The target was anthranilate synthase from Gammaproteobacteria.

Target sequence: MANIVFLDNFDSFTYNLVDQFRTLGHQVQIYRNDCDIELVEKMALQPNSILALSPGPGNPQEAGILLPLIQRLKGKVPMIGICLGHQALIEAFGGDVVHSGEVLHGKVSNIQHDEQAMFNGLNNPMPVARYHSLMGENLPDEFVVNAEYQGIIMAIRHKTLPICGFQFHPESILTVQGGRLLENSVNWLLHRD

Starting binder sequence: QKYFDLDEFEEEMEELIEEFFEEYRENGDKEEFFLALNDAAIEYLERAQEEIEDFDDEMMEIMMRLFDGFMYRFYKENYYERQ

Here is the predicted structure of the unmutated complex.
């Protein structure tokens, strides 16, 4: 069981993702991205904690303490980023966030993945819900691309740090294996290997 | 000149959910049910985007995320499975 320190980037339905973490048996503490950064940092540094970075509107640089918090805590705490949070992880480590060329509002895509780490034991391809107009590009060498769709980076993991991200929405009812993906992700983030 | 009426959207979506759920219980599977609902919401909101001046892509994304959340809660209330 983990302590999820959840940074909410003003996502309209943050509680669906929070509810799934709680259903998996984790404790979740929710902080908005306009919160005191030192408070969130203190909570994320507690034992058995994971920093979860929510979806949200706009780009990572517009999301309050999102990027500064990642910079303070990278290498110190496990992290999982969803949609905007995934993009923020890419940007914080030196990659780019760009327009994808289309706007996707709930389209289901069958992503190809590497069947490793977070994706171990999941169907390949895997159906996922996508709600984004931005994407990561120029991925830093520190990350592995776990999944892709038509050249778009859909999932990443850090090569040496317990950090992962998903461009799609595991919390969506349309992402049928999303609960298992989140469970695998928490286990991977905490397994120290 | 038109404005997006959130209450009207919610009412239409509730009616669609009830209608599709009746069909699902007799002839469908869970994934087909939610995909069909999602397509109907997209169609409704695409018409709103054409008719309402300030209904942009950001508003479209917000409304679709709200509906996804509504579908999730409906699922939990009506045929929730462990995991």
């Amino acid at each position: 069981m983990a302590n999820i320190v959840f940074l909410d980037n003003f996502d309209s339905f943050t509680y669906n993702l929070v509810d799934q973490f709680r259903t998996l048996g984790h404790q979740v503490q929710i902080y908005r991205n306009d919160c005191d950064i030192e408070l969130v940092e203190k909570m994320a540094l507690q034992p058995n904690s994971i920093l979860a970075l929510s979806p949200g509107p706009g780009n990572p640089q517009e999301a309050g303490i999102l990027l500064p918090l990642i910079q303070r805590l990278k290498g110190k705490v496990p992290m999982i980023g969803i949609c905007l949070g995934h993009q923020a992880l890419i940007e914080a480590f030196g990659g780019d966030v760009v327009h994808s060329g289309e706007v996707l509002h709930g389209k289901v895509s069958n992503i190809q993945h590497d069947e490793q780490a977070m994706f171990n034991g999941l169907n390949n391809p895997m159906p996922v819900a996508r709600y984004h107009s931005l994407m990561g590009e120029n991925l830093p060498d520190e990350f592995v691309v776990n999944a892709e769709y038509q050249g778009i980076i859909m999932a990443i993991r850090h090569k040496t740090l317990p950090i992962c991200g998903f461009q799609f929405h595991p919390e969506s009812i349309l992402t049928v294996q999303g609960g298992r993906l989140l469970e695998n992700s928490v286990n991977w983030l905490l397994h120290r290997d | 000149q038109k404005y997006f009426d959130l209450d009207e959207f919610e009412e239409e979506m509730e009616e669609l959910i009830e209608e599709f759920f009746e069909e699902y219980r007799e002839n469908g599977d869970k994934e087909e049910f939610f995909l069909a609902l999602n397509d109907a919401a997209i169609e409704y909101l695409e018409r709103a985007q054409e008719e309402i001046e300030d209904f942009d892509d950001e508003m479209m994304e917000i409304m679709m995320r709200l509906f996804d959340g509504f579908m999730y809660r409906f699922y939990k209330e009506n045929y929730y499975e462990r995991q």

All structures and effects described here were predicted by computation, and none was measured experimentally.

The first step introduced I42M+E61T into the binder, and the predicted interaction gained strength over the parent, the best design so far. On the third helix, E61 had rested against target H105 and Y131, whereas the shorter T61 hydrogen-bonded to H105. Position 42, on the second helix, only grazed H105 before and after. The new bonding was a plausible cause, although neither substitution was tested alone. Both were carried forward.

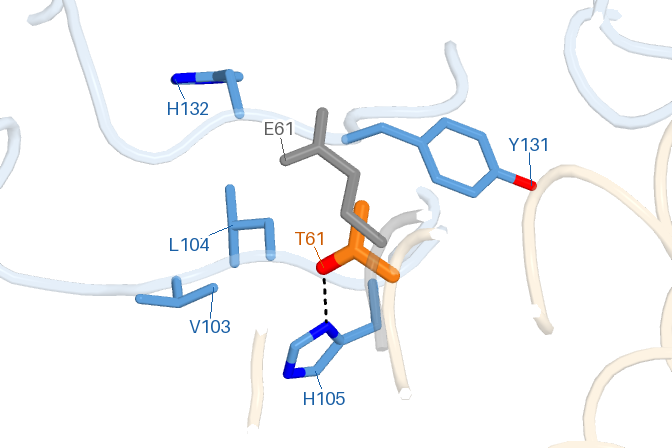
E61T near target H105 and Y131, with the old side chain in gray, the new one in orange and target residues in blue. The close-ups each come from a single predicted structure, whose polar contacts are dashed; the text goes by what most predictions agree on, which may be fewer bonds.

Variant L66A behaved in the model as a binder equivalent to the parent and was not kept. Alanine still touched target F13 from the third helix, suggesting that the bulk of leucine added little there.

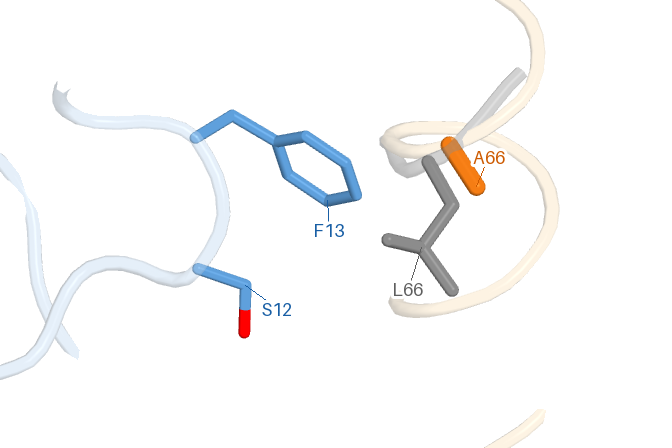
L66A beside target S12 and F13.

Relative to the parent, D68L was predicted to disfavor complex formation strongly and was discarded. D68, in the third helix, had hydrogen-bonded to target Y131, S172 and the backbone of I173. The variant could not be placed reliably on the target, so its contacts were unknown, but a leucine side chain cannot accept such bonds.

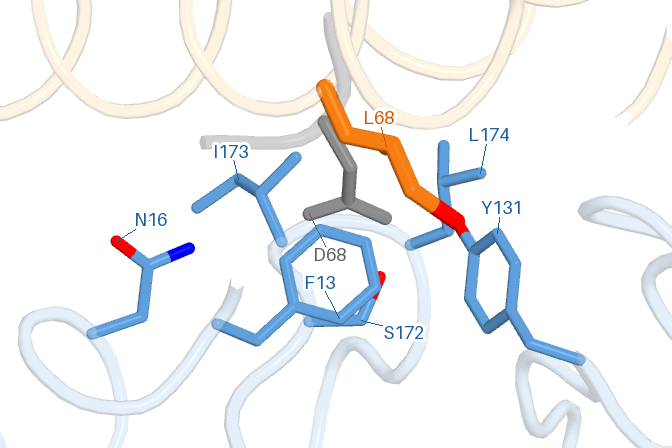
D68L with target Y131, S172 and I173.

Comparing E26D+R73E with the parent gave a tie in predicted binding, and the parent stood. Neither binder position, 26 in a loop or 73 in the third helix, touched the target consistently before or after, which probably explained why even a charge reversal was tolerated.

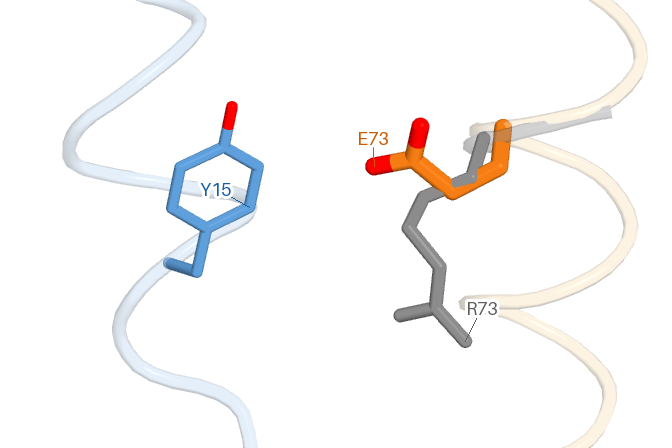
R73E and target Y15.

For R65Y, the computed outcome was equivalent to the parent, which was retained. Binder R65 had formed salt bridges with target D11 and E171 and a hydrogen bond to H169. Tyrosine gave up the charge but hydrogen-bonded to H169 and E171 while lying against S12, F13 and Y131. The salt bridges thus appeared replaceable.

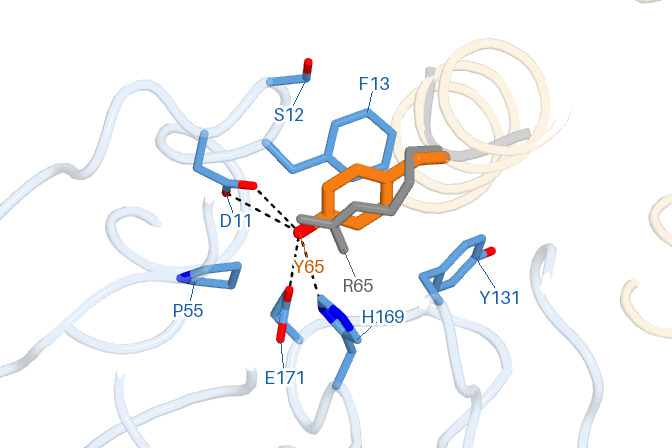
R65Y among target D11, F13, Y131, H169 and E171.

D68E yielded a binder expected to grip the target less firmly than the parent, and it was dropped. Glutamate preserved the hydrogen bonds to target Y131, S172 and I173, but its close packing moved from Y131 to I173. Binder L66 also lost target F13, and binder Y72 lost target Q20. The extra methylene may have displaced the helix, implying that length mattered here as well as charge.

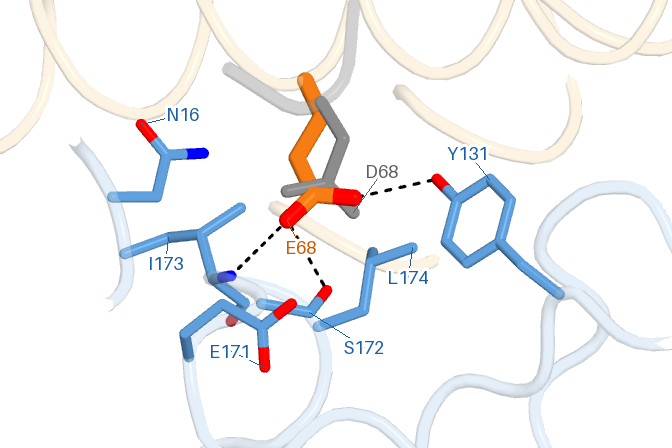
D68E with target Y131, S172 and I173.

The modelled interaction made by M60V+R65W+Y72N lost much strength against the parent, and none of the substitutions was kept. V60 still met target H105, while W65 replaced the salt bridges with a hydrogen bond to target D11. Further along the third helix, Y72 had covered target N16, D19, Q20 and I173 and hydrogen-bonded to D19; the smaller N72 only bonded to N16. Losing that aromatic surface may have been costly, but its share could not be separated.

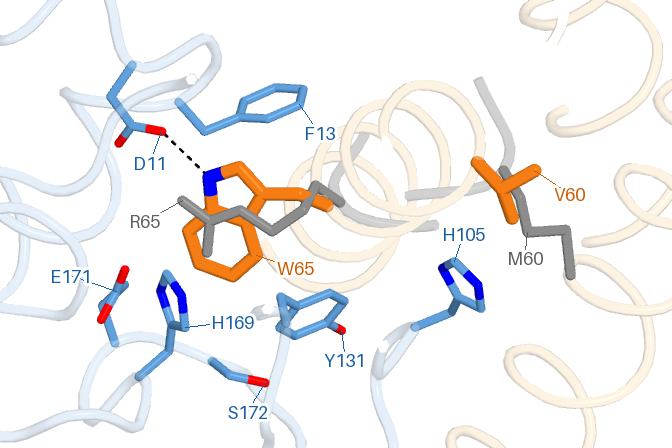
R65W and M60V near target D11, H105, Y131 and E171.

Variant R73D behaved computationally as the parent's equal and was set aside. Like arginine, aspartate made no lasting target contact. Binder R65 lost its hydrogen bond to target H169 without evident cost.

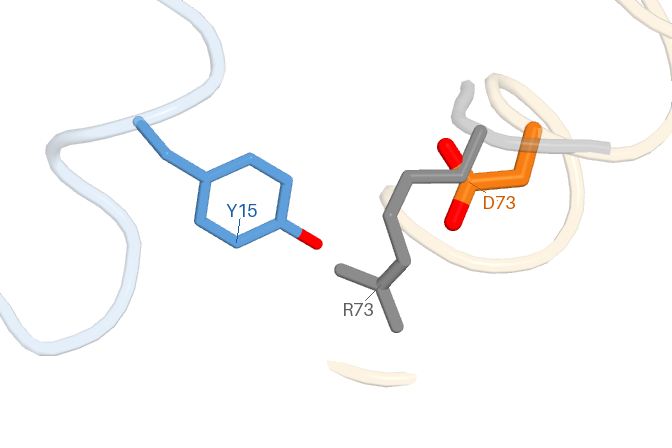
R73D and target Y15.

Relative to the parent, D57F+D68K seemed in the prediction to disfavor complex formation severely, and the pair was rejected. Binder D57 had lain against target H105, but no trustworthy arrangement emerged for the variant. A long, positive lysine would be ill suited to the hydrogen bonds accepted by D68, although D57F could also have contributed.

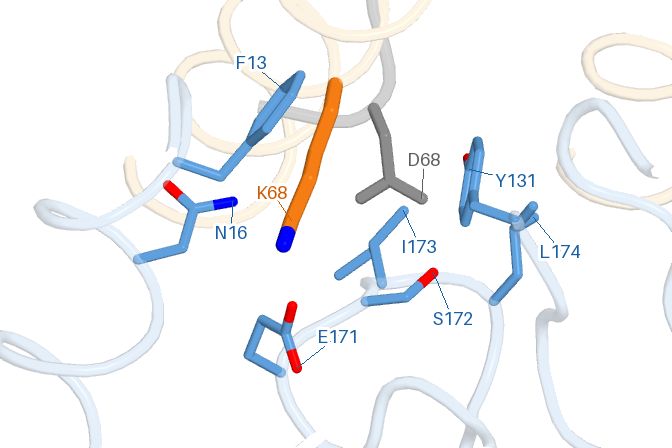
D68K near target Y131, S172 and I173, with the variant laid onto the parent's pose.

Between R65I+K76Q and the parent, predicted binding was level, so the parent remained. I65 made nonpolar contact with target S12, F13 and Y131 but gave up arginine's polar bonds. Q76, late in the third helix, merely brushed target D19, with which lysine had formed a salt bridge. Packing may have compensated, or these charge pairs may have contributed little.

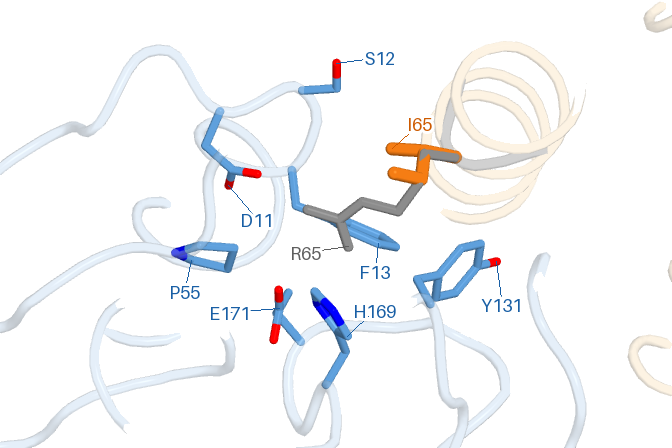
R65I among target D11, S12, F13, Y131 and E171.

The computed result for I62Y was better than the parent, and the substitution was adopted. Isoleucine had scarcely reached target F13 from the third helix, whereas tyrosine lay against both S12 and F13. Binder M71 also gained contact with target L174, while a few contacts elsewhere lapsed. The larger ring probably helped by covering a loop surface that had been underused.

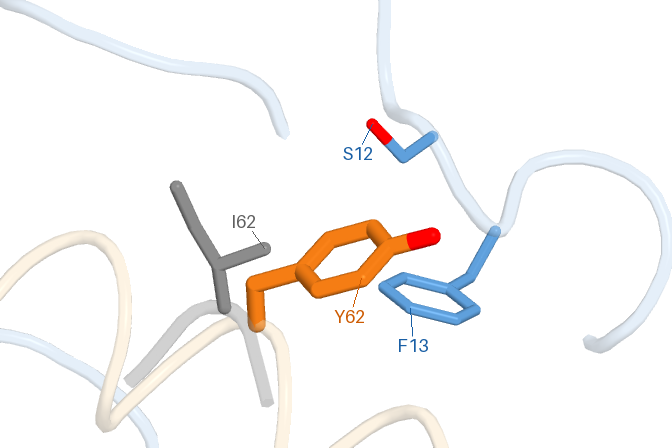
I62Y beside target S12 and F13.

M60F+G69S+F70M yielded a binder predicted to grip the target more firmly than the parent, and all were carried forward. F60 kept methionine's contact with target H105, now through an aromatic ring. Where glycine had made no stable contact, S69 touched target F13 and hydrogen-bonded to N16. Position 70 stayed out of the interface. Either the ring or the serine could have helped, but no variant isolated them.

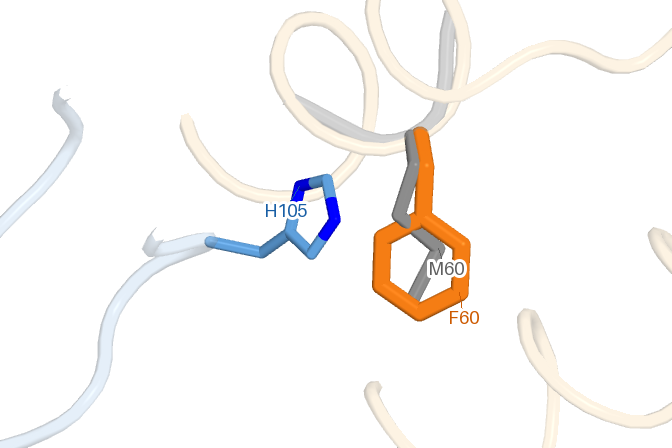
M60F beside target H105.

The interaction modelled for E31N+N78Y kept the strength of the parent, which was not replaced. On the second helix, N31 touched target V176 as glutamate had, suggesting that this contact needed no charge. Binder position 78 engaged the target with neither side chain.

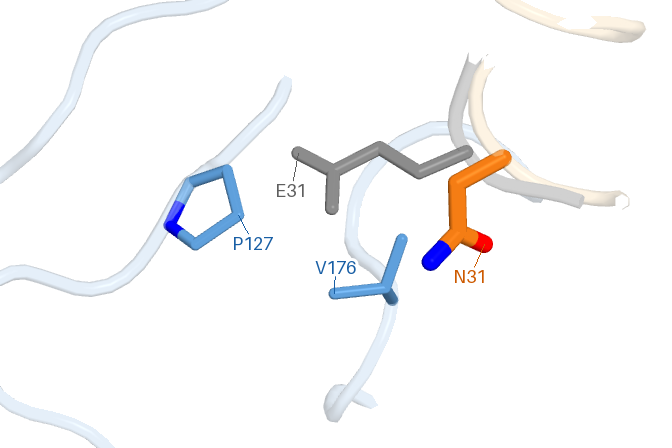
E31N near target P127 and V176.

Variant R65A+Y75N+K76Y behaved in the model as a badly compromised binder and was abandoned. A65 retained only target F13, losing D11, E171 and Y131. N75 still met target I173, though with a small polar group in place of a ring, and Y76 traded the salt bridge to target D19 for a glancing contact with T23. Binder Y62 and L66 also lost target F13. Because R65I+K76Q had tolerated removal of the same salt bridges, reduced packing seemed the likelier cause.

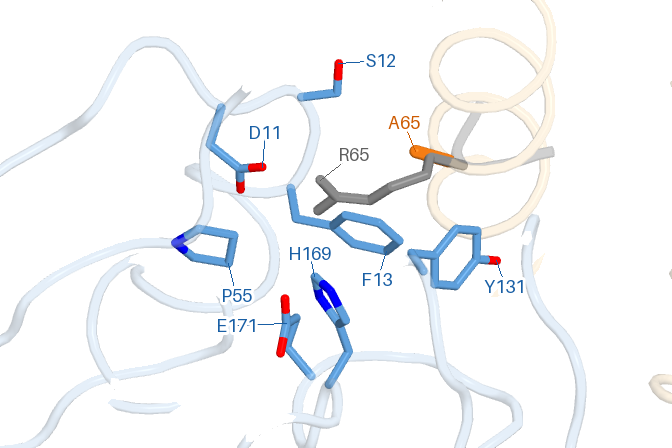
R65A among target D11, F13, Y131 and E171.

Relative to the parent, R65F was predicted to disfavor complex formation and was not adopted. Phenylalanine lay against target F13, Y131 and H169 but offered nothing polar to D11 or E171. Binder Y62, S69 and Y72 also lost contacts with target S12, N16 and I173, respectively. Since isoleucine had been tolerated, lost polarity alone was an incomplete explanation. A rigid ring without tyrosine's hydroxyl may have fitted poorly, although the parent had changed since those steps.

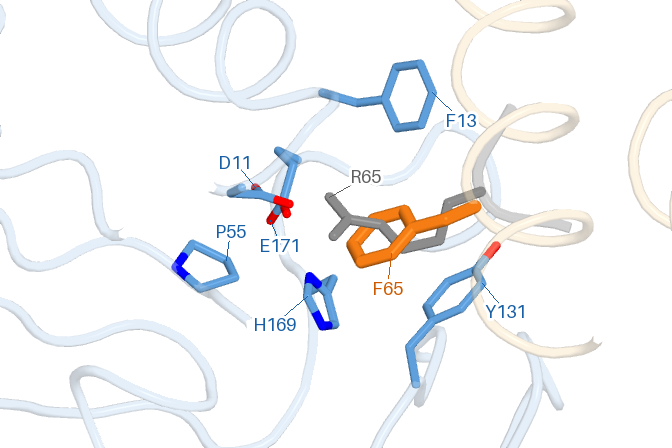
R65F among target D11, F13, Y131, H169 and E171.

Set against the parent, M42H+D57N produced a tie in computed binding and was not kept. M42 had only skimmed target H105 and G106, whereas H42 hydrogen-bonded to the H105 backbone and touched K107. N57 retained target H105 and added V103. The contacts did not explain why these additions brought no gain.

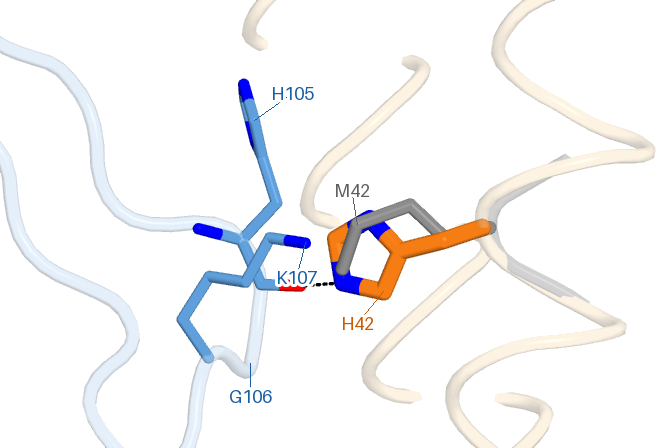
M42H near target H105, G106 and K107.

The best design overall carried I42M+M60F+E61T+I62Y+G69S+F70M. It was predicted to bind far better than the starting design, with a confidently modelled interface.

Final binder sequence: QKYFDLDEFEEEMEELIEEFFEEYRENGDKEEFFLALNDAAMEYLERAQEEIEDFDDEMFTYMMRLFDSMMYRFYKENYYERQ

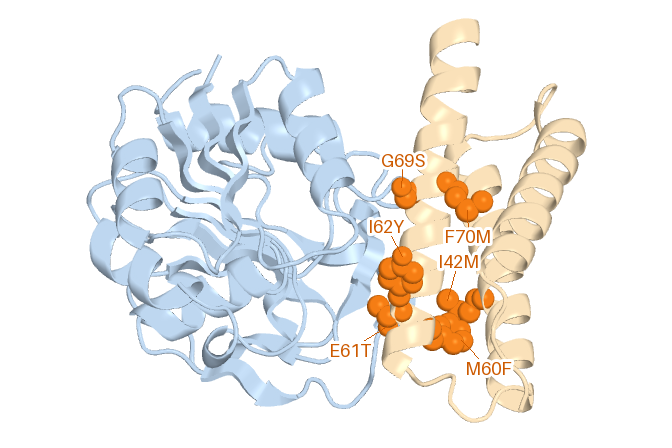
The final complex, with the target in pale blue, the binder in pale orange and side chains that differ from the start as orange spheres.

Taken together, the predictions favored an interface carried mainly by the binder's third helix. Its clearest requirement was a short hydrogen-bond acceptor, aspartate, at position 68, facing target Y131, S172 and the I173 backbone; longer or nonpolar replacements were disfavored. Tyrosine at 62 was favored against target S12 and F13. Threonine at 61 and phenylalanine at 60 beside target H105, and serine at 69 beside target N16, belonged to improved combinations, although their individual value was unresolved.

Binder position 65 accepted arginine, tyrosine or, alongside K76Q, isoleucine, all of which touched both F13 and Y131 on the target. Phenylalanine there was disfavored, and alanine and tryptophan appeared only in much weaker combinations. So did asparagine at 72 or 75, which argued for keeping those tyrosines over target I173. The second helix supplied contacts that were never varied, with F34 against target I173, L35 against V108 and N38 bonded to the G106 backbone. Substitutions tried at binder positions 26, 31, 66, 73 and 78 made little predicted difference.